The starting design was a nanobody directed at a Rap1a immunity protein domain-containing protein from Pseudomonas. No binding was measured here: every structure and outcome is a computed prediction.

Target sequence: MIKRIGLIALVSLLSCGQALADGHNLLMACKMIGQKIPTDDYSAFESGLCIGLVQGVRQTLVAYADLLPKEQRICVSPAVNNKDSVRIVVNYLEAHPNQLYLPETTLAIQAHREAFFCK

Starting nanobody, numbered sequentially along the chain: QVKLQQSGGGLVQPGGSLRLSCAASESLSNIIFLGWYRQAPGNQRELVATINSKGNTFYADSVKGRFTISRDNAKNTVYLQMNNLEPGDTAVYYCNLFISISSRKFSDYWGQGTQVTVSS

Backbone model:
């Protein structure tokens, strides 16, 4: 009897959701902004991700303020540029090390709400 | 229209202290966000310290632990206490007030600038 019947069970576990980058990733990407010019392509890329995320969060919260409850709105002076916003986010992350497991967008929103509370 | 009058700068030795003042012509009760900025010759203006309407503060890394922002609503005045001054702190310092005019209108105002010089 020469037949071998192999049962091939192909189990494909496709993650339907991707975990968002968290506060550790955001802190690492953002903390060098305004301190050093990037010396390699990876550092330049990480700086771009940081600035893009922080600017995007800030602009979205401002643009849709009227759709938010008052306590969730931000009010940002035009004197605060993108570099300043990044430093404010970094300061928030460093002050809340126990929250760095949260998604980076959540932490960026919380940082902006703490710094730019309207009233 | 809000007018800001700055004072308190000057020349100081390293390790010394100065207190900058920014007196507003109107009540600070409408201030949403308030910042101190500095600009050294040939550099971009940089944010030094902020305080919002809840009293939450931010400090640039270079001044953290040495500078303190505060406000006195009774005197309509904002302060920057600068301790352990270093030559790298030499700059013109500007105060900026971000004010609610109405529920969806805001304006910001700048002080005239105050020179701070820390001898090397």
């Amino acid at each position: 009897m020469i037949k071998r019947i192999g049962l091939i069970a192909l189990v494909s576990l496709l993650s339907c959701g991707q975990a968002l980058a968290d506060g550790h990733n955001l802190l690492m990407a953002c903390k060098m902004i305004g301190q050093k010019i990037p010396t390699d392509d990876y550092s330049a890329f990480e700086s771009g991700l940081c600035i893009g995320l922080v600017q995007g969060v800030r602009q979205t919260l401002v643009a849709y303020a009227d759709l938010l409850p008052k306590e969730q709105r931000i009010c940002v002076s035009p004197a605060v540029n993108n570099k300043d916003s990044v430093r404010i986010v970094v300061n928030y992350l460093e002050a809340h090390p126990n929250q760095l497991y949260l998604p980076e967008t959540t932490l960026a929103i919380q940082a902006h709400r703490e710094a730019f509370f309207c009233k | 229209q809000v007018k800001l009058q700055q004072s308190g700068g000057g020349l100081v030795q390293p390790g010394g202290s100065l207190r900058l003042s920014c007196a507003a012509s109107e009540s600070l009760s409408n201030i949403i966000f308030l910042g101190w900025y500095r600009q050294a010759p040939g550099n971009q203006r940089e944010l030094v310290a902020t305080i919002n309407s809840k009293g939450n503060t931010f400090y640039a890394d270079s001044v953290k632990g040495r500078f303190t922002i505060s406000r006195d609503n009774a005197k309509n005045t904002v302060y920057l206490q600068m301790n352990n001054l270093e030559p790298g702190d030499t700059a013109v310092y500007y105060c900026n007030l971000f004010i609610s005019i109405s529920s969806r209108k805001f304006s910001d105002y700048w002080g005239q600038g105050t020179q701070v010089t820390v001898s090397s």

The nanobody's CDR1 lay against target Cys75, Val80, Phe116 and Lys119. CDR2 met target Glu114, Ala115 and Phe117 and reached the helix carrying Arg87. CDR3 covered the target loop from Cys75 to Pro78 and formed a salt bridge with Asp66. The framework also took part, with binder Tyr37 and Trp110 on target Ala79, Leu47 on Asp84, and Asp61 pairing with Arg87.

## Design 1

Asn56→Arg in CDR2 was predicted to bind more weakly than the start, which remained the working design. Asparagine had rested against target Glu114 and hydrogen-bonded to its backbone. Arginine only grazed it despite the complementary charge, perhaps being too long for so close a partner. A new hydrogen bond from binder Asp108 to target Ser77 did not compensate.

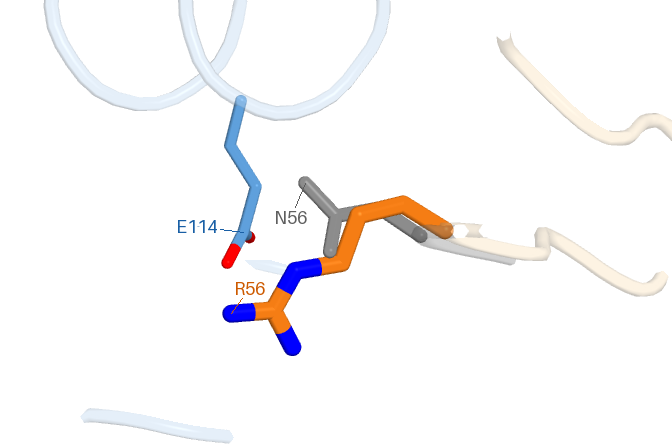
Asn56→Arg beside target Glu114, with the old side chain gray, the new one orange and target residues blue. Here and below, any dashes link polar atoms that lie close in one sampled model; the discussion ignores those that don't recur across predictions.

## Design 2

Phe58→Trp in CDR2 was computed to be strongly unfavorable. Phenylalanine had lain across target Arg87, Ile88 and Asn91, whereas the variant could not be placed reliably. The larger indole may not fit against this helix.

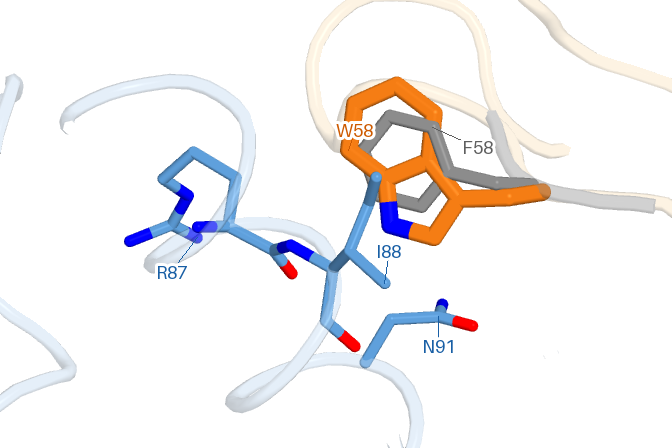
Phe58→Trp overlaid on the earlier pose, near target Arg87, Ile88 and Asn91.

## Design 3

Phe58→Leu made the nanobody far less likely to bind, by the model, and again left its placement uncertain. Leucine is hydrophobic but lacks the flat ring, suggesting that this site needs a particular shape.

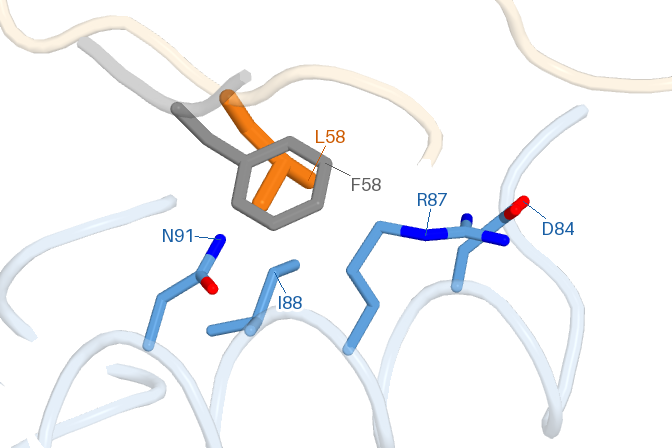
Phe58→Leu near target Asp84, Arg87, Ile88 and Asn91.

## Design 4

Ser53→Pro and Phe58→Ile in CDR2, with Arg104→Asn in CDR3, were far inferior by the score. No dependable pose emerged. The changes constrained the backbone near target Phe117, removed the ring from the helix and took away the charge facing target Asp66. Any of them could have contributed.

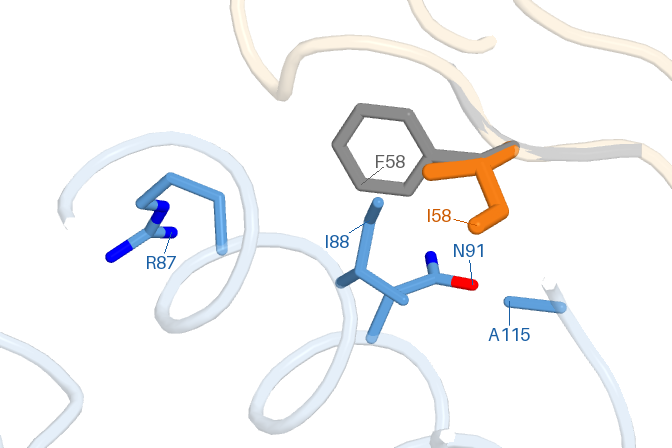
Phe58→Ile overlaid on the earlier pose, near target Arg87, Ile88, Asn91 and Ala115.

## Design 5

Arg104→Lys left predicted affinity essentially unchanged and was not adopted. Lysine lost arginine's close packing against target Asp66 but kept the salt bridge, so the positive charge seemed to be the useful feature.

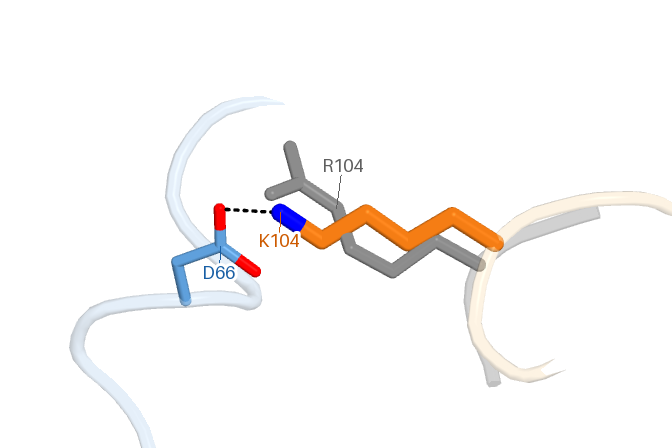
Arg104→Lys beside target Asp66.

## Design 6

Ile32→Ser in CDR1, Ser53→Lys in CDR2 and Asn96→Phe in CDR3 were expected to reduce affinity sharply. Serine removed the hydrophobic side chain that had covered target Cys75. Lysine brought like charge near target Lys119, and phenylalanine added bulk near Ser77 and Ala79. The pose became unreliable, and these effects could not be separated.

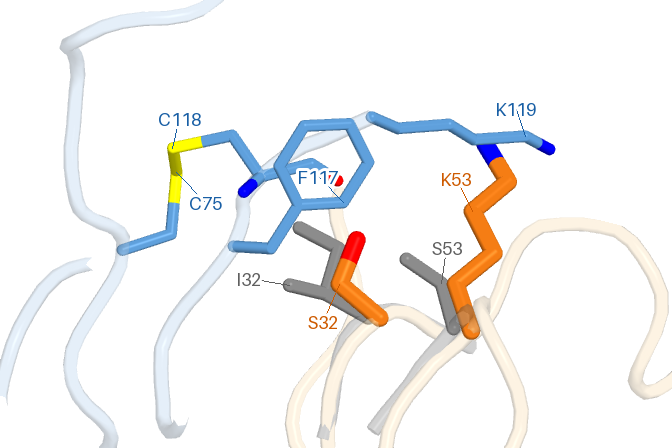
Ile32→Ser and Ser53→Lys overlaid on the earlier pose, near target Cys75, Phe117, Cys118 and Lys119.

## Design 7

With Ser29→His and Ile32→Leu in CDR1 and Phe106→Leu in CDR3, the nanobody was predicted to bind much more weakly and had no convincing placement. Ser29 had bonded to target Lys119 through its backbone, while Ile32 and Phe106 had both pressed on target Cys75. Reshaping that hydrophobic pair may have been costly.

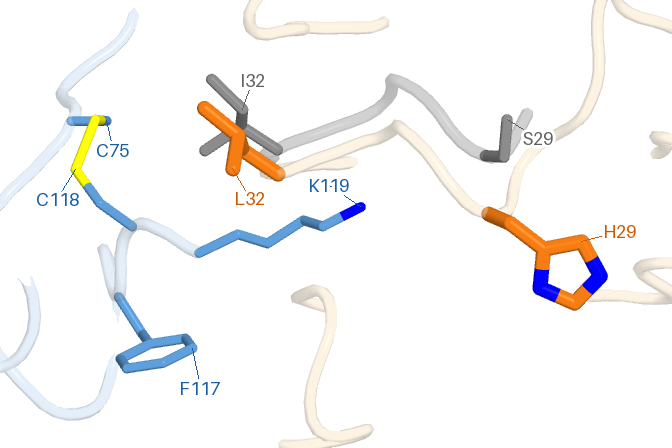
Ile32→Leu and Ser29→His near target Cys75, Phe117, Cys118 and Lys119.

## Design 8

Tyr59→Arg in CDR2, with Asn96→Arg and Phe106→Gln in CDR3, was computed to be highly unfavorable. The arginines replaced residues that had only brushed target Asn91, Ser77 and Ala79, and glutamine put a polar group where a ring had met target Cys75. With the pose unresolved, no single cause could be identified.

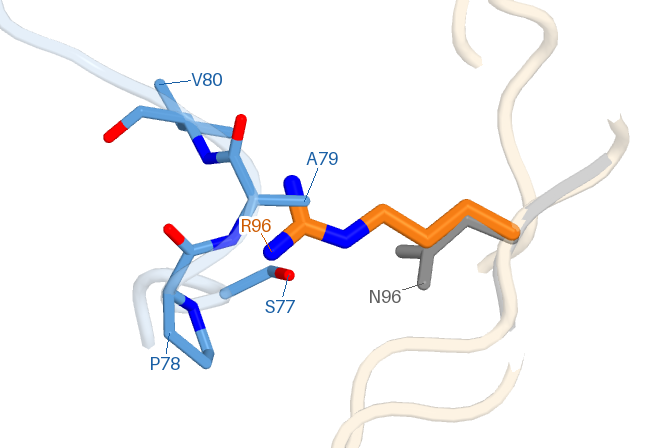
Asn96→Arg overlaid on the earlier pose, near target Ser77, Pro78, Ala79 and Val80.

## Design 9

Lys54→Arg in CDR2 was expected to enhance affinity, and this became the working design. Both side chains lay against target Phe117, so the contacts alone did not explain the gain. Arginine's flat guanidinium group may suit an aromatic neighbor better.

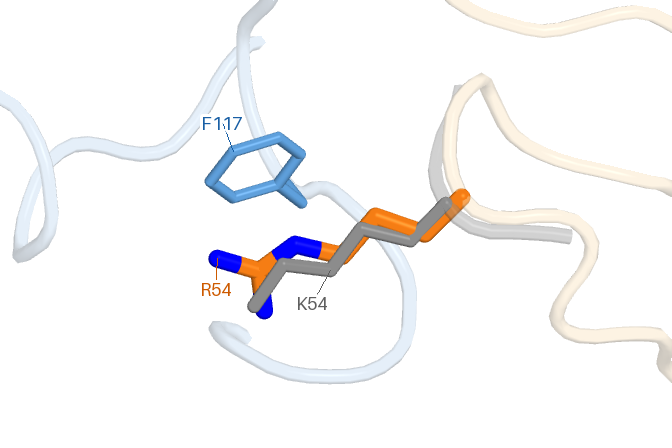
Lys54→Arg beside target Phe117.

## Design 10

Ser29→Asp, Ile31→Val and Phe33→Met, all in CDR1, were superior by the score and were carried forward together. Asp29 kept the backbone hydrogen bond to target Lys119, which Val31 now lightly touched. Met33 stayed on target Phe116 but gave up Val80. In CDR3, Asp108 gained a hydrogen bond to target Ser77, while Phe98 left target Pro78. Negative charge near Lys119 may have helped, but this mixed exchange singled out no cause.

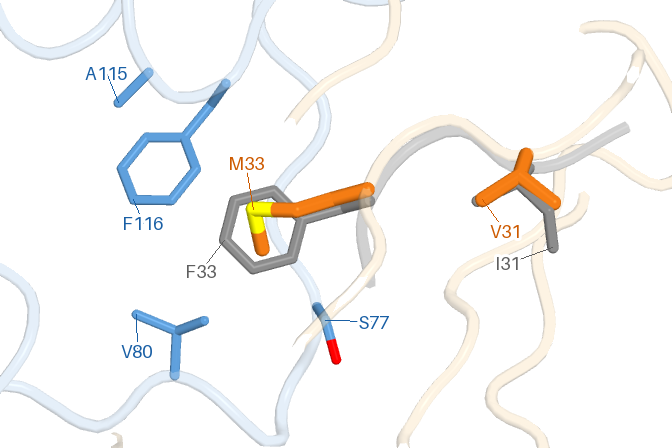
Phe33→Met and Ile31→Val near target Ser77, Val80, Ala115 and Phe116.

## Design 11

Asp29→Tyr, Phe58→Leu and Phe106→Tyr were much less likely to bind than the working design, by the model. Tyr29 kept the backbone bond and added packing on target Lys119, and Tyr106 still met target Cys75. Leu58 reached target Arg87 and Ile88 but not Asn91, which also lost a hydrogen bond from binder Lys64. Given its result alone in design 3, leucine was the likeliest cause.

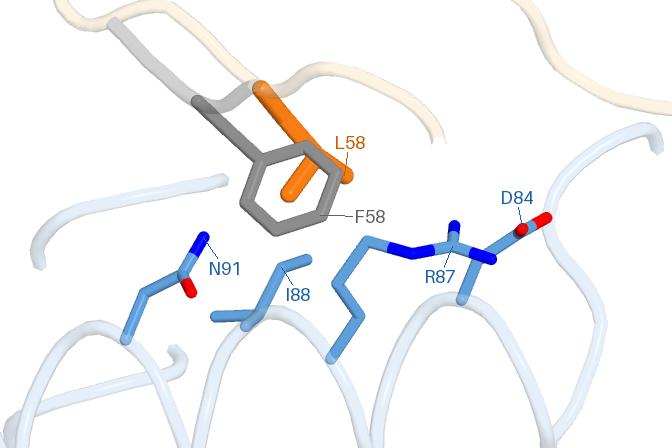
Phe58→Leu near target Asp84, Arg87, Ile88 and Asn91.

## Design 12

For Asn52→Val in CDR2, the prediction was far weaker binding. Asparagine had hydrogen-bonded to the backbone of target Glu114 and Ala115, which valine's side chain cannot do. The variant had no trustworthy pose, suggesting that these bonds anchor the loop.

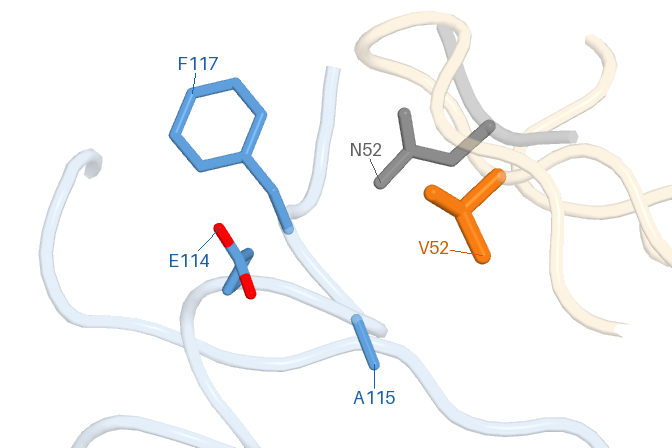
Asn52→Val near target Glu114, Ala115 and Phe117.

## Design 13

Phe106→Arg was inferior by the score. The ring had sat firmly on target Cys75, whereas arginine only skimmed Cys75 and Cys118. A flexible, charged side chain is probably a poor cover for this nonpolar spot.

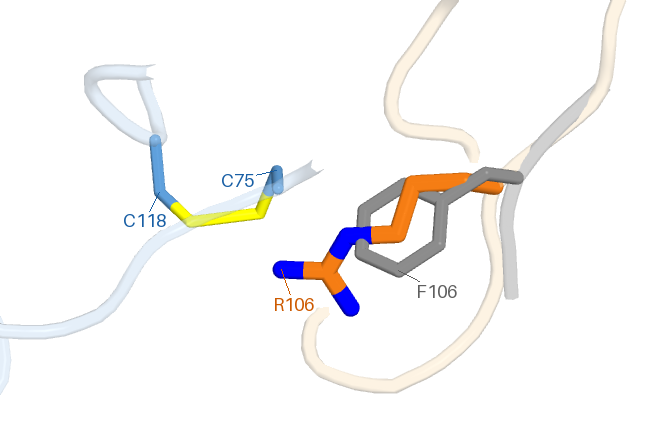
Phe106→Arg beside target Cys75 and Cys118.

## Design 14

Asp29→Phe, Met33→Thr and Asp108→Leu were expected to reduce affinity greatly, and the pose became doubtful. Phenylalanine removed the negative charge near target Lys119, threonine offered less reach toward target Phe116, and leucine could not keep the hydrogen bond to target Ser77. Their separate costs remained unknown.

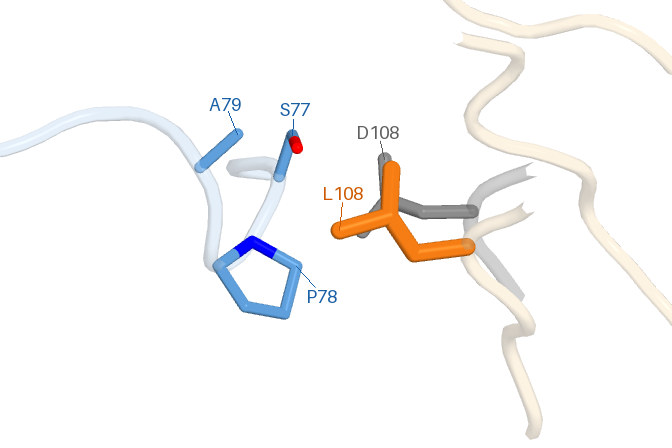
Asp108→Leu near target Ser77, Pro78 and Ala79.

## Design 15

Asn56→Thr, Arg104→Lys and Asp108→Ser were predicted to bind more tightly, giving a new working design. Asn56 had by now only rested on target Glu114, and threonine added a hydrogen bond. Lys104 kept the salt bridge to target Asp66, while Ser108 traded the bond to target Ser77 for packing on Pro78.

Elsewhere, binder Arg54 formed a salt bridge with target Glu114, Ser53 settled against Lys119, and Phe98 regained Pro78. Since Arg104→Lys had been neutral alone, the gain more probably came from the other changes.

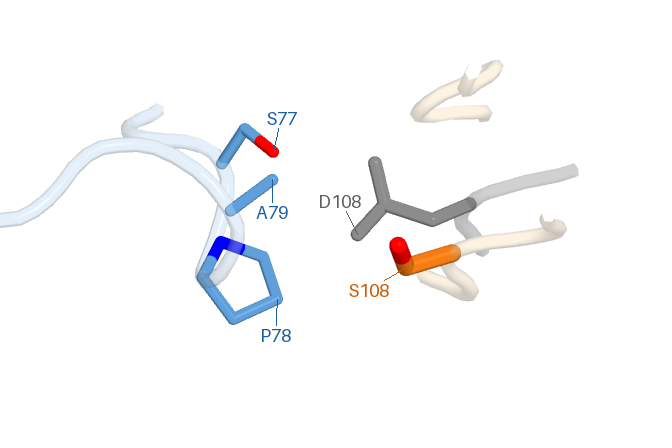
Asp108→Ser near target Ser77, Pro78 and Ala79.

## Design 16

Asn30→Gln in CDR1, Phe58→Lys and Lys104→Asn were computed to be very unfavorable, with no reliable placement. Asn30 had scarcely reached target Lys119. The other changes looked more disruptive, putting positive charge in place of the ring beside target Arg87 and removing the charge that paired with target Asp66.

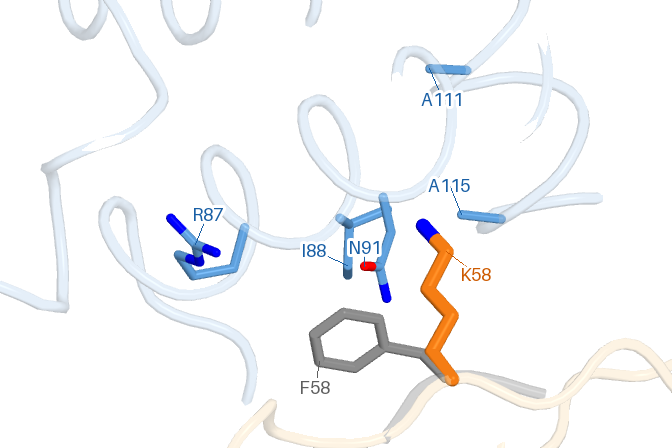
Phe58→Lys overlaid on the earlier pose, near target Arg87, Ile88, Asn91, Ala111 and Ala115.

## Design 17

Ser100→Asn in CDR3 was about equal by the score and was not kept. Serine had made no lasting target contact and asparagine merely brushed target Lys119, consistent with a peripheral position.

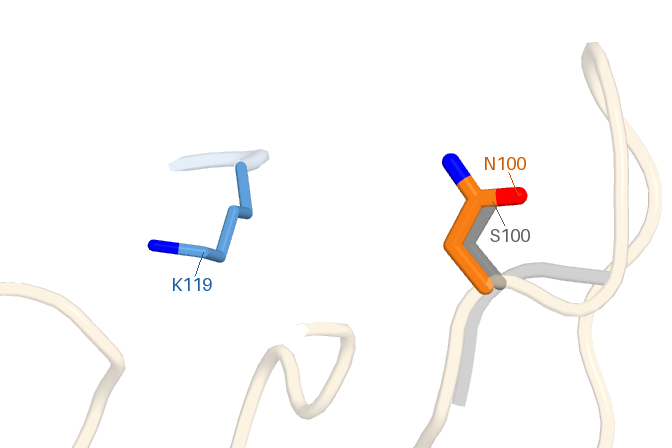
Ser100→Asn near target Lys119.

## What the predictions favor

Design 15 was the best overall, with a confidently modelled interface and far tighter predicted binding than the start. It carried Ser29→Asp, Ile31→Val, Phe33→Met, Lys54→Arg, Asn56→Thr, Arg104→Lys and Asp108→Ser.

Final nanobody: QVKLQQSGGGLVQPGGSLRLSCAASESLDNVIMLGWYRQAPGNQRELVATINSRGTTFYADSVKGRFTISRDNAKNTVYLQMNNLEPGDTAVYYCNLFISISSKKFSSYWGQGTQVTVSS

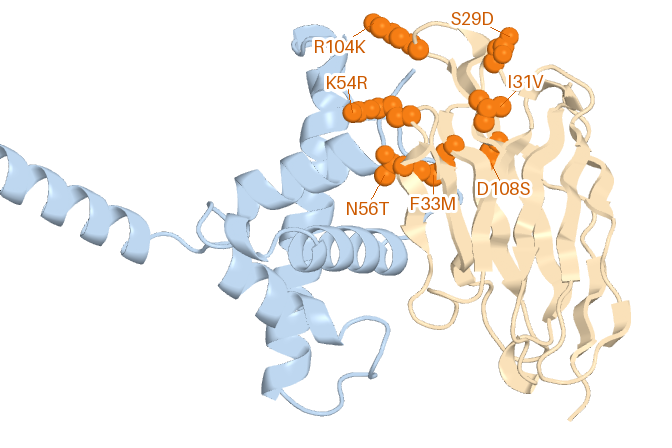
The final complex, with the target pale blue, the binder pale orange and side chains that differ from the start as orange spheres.

The predictions favor phenylalanine at binder position 58, spanning target Arg87, Ile88 and Asn91, and asparagine at 52, bonding to the backbone of target Glu114 and Ala115. Nearby, they prefer arginine at 54 against target Phe117 and a short polar residue at 56 beside Glu114.

The target loop around Cys75 appears to want hydrophobic cover from binder Ile32, Phe98 and Phe106, while target Asp66 is served by either lysine or arginine at 104. Binder Asp29, Val31, Met33, Thr56 and Ser108 were favored only in combinations, and the framework contacts were never tested directly.

The predictions argue most clearly against tryptophan or leucine at 58, valine at 52, and arginine at 56 or 106. More tentatively, they discourage altering Ile32, adding bulk at 96 or removing the positive charge at 104.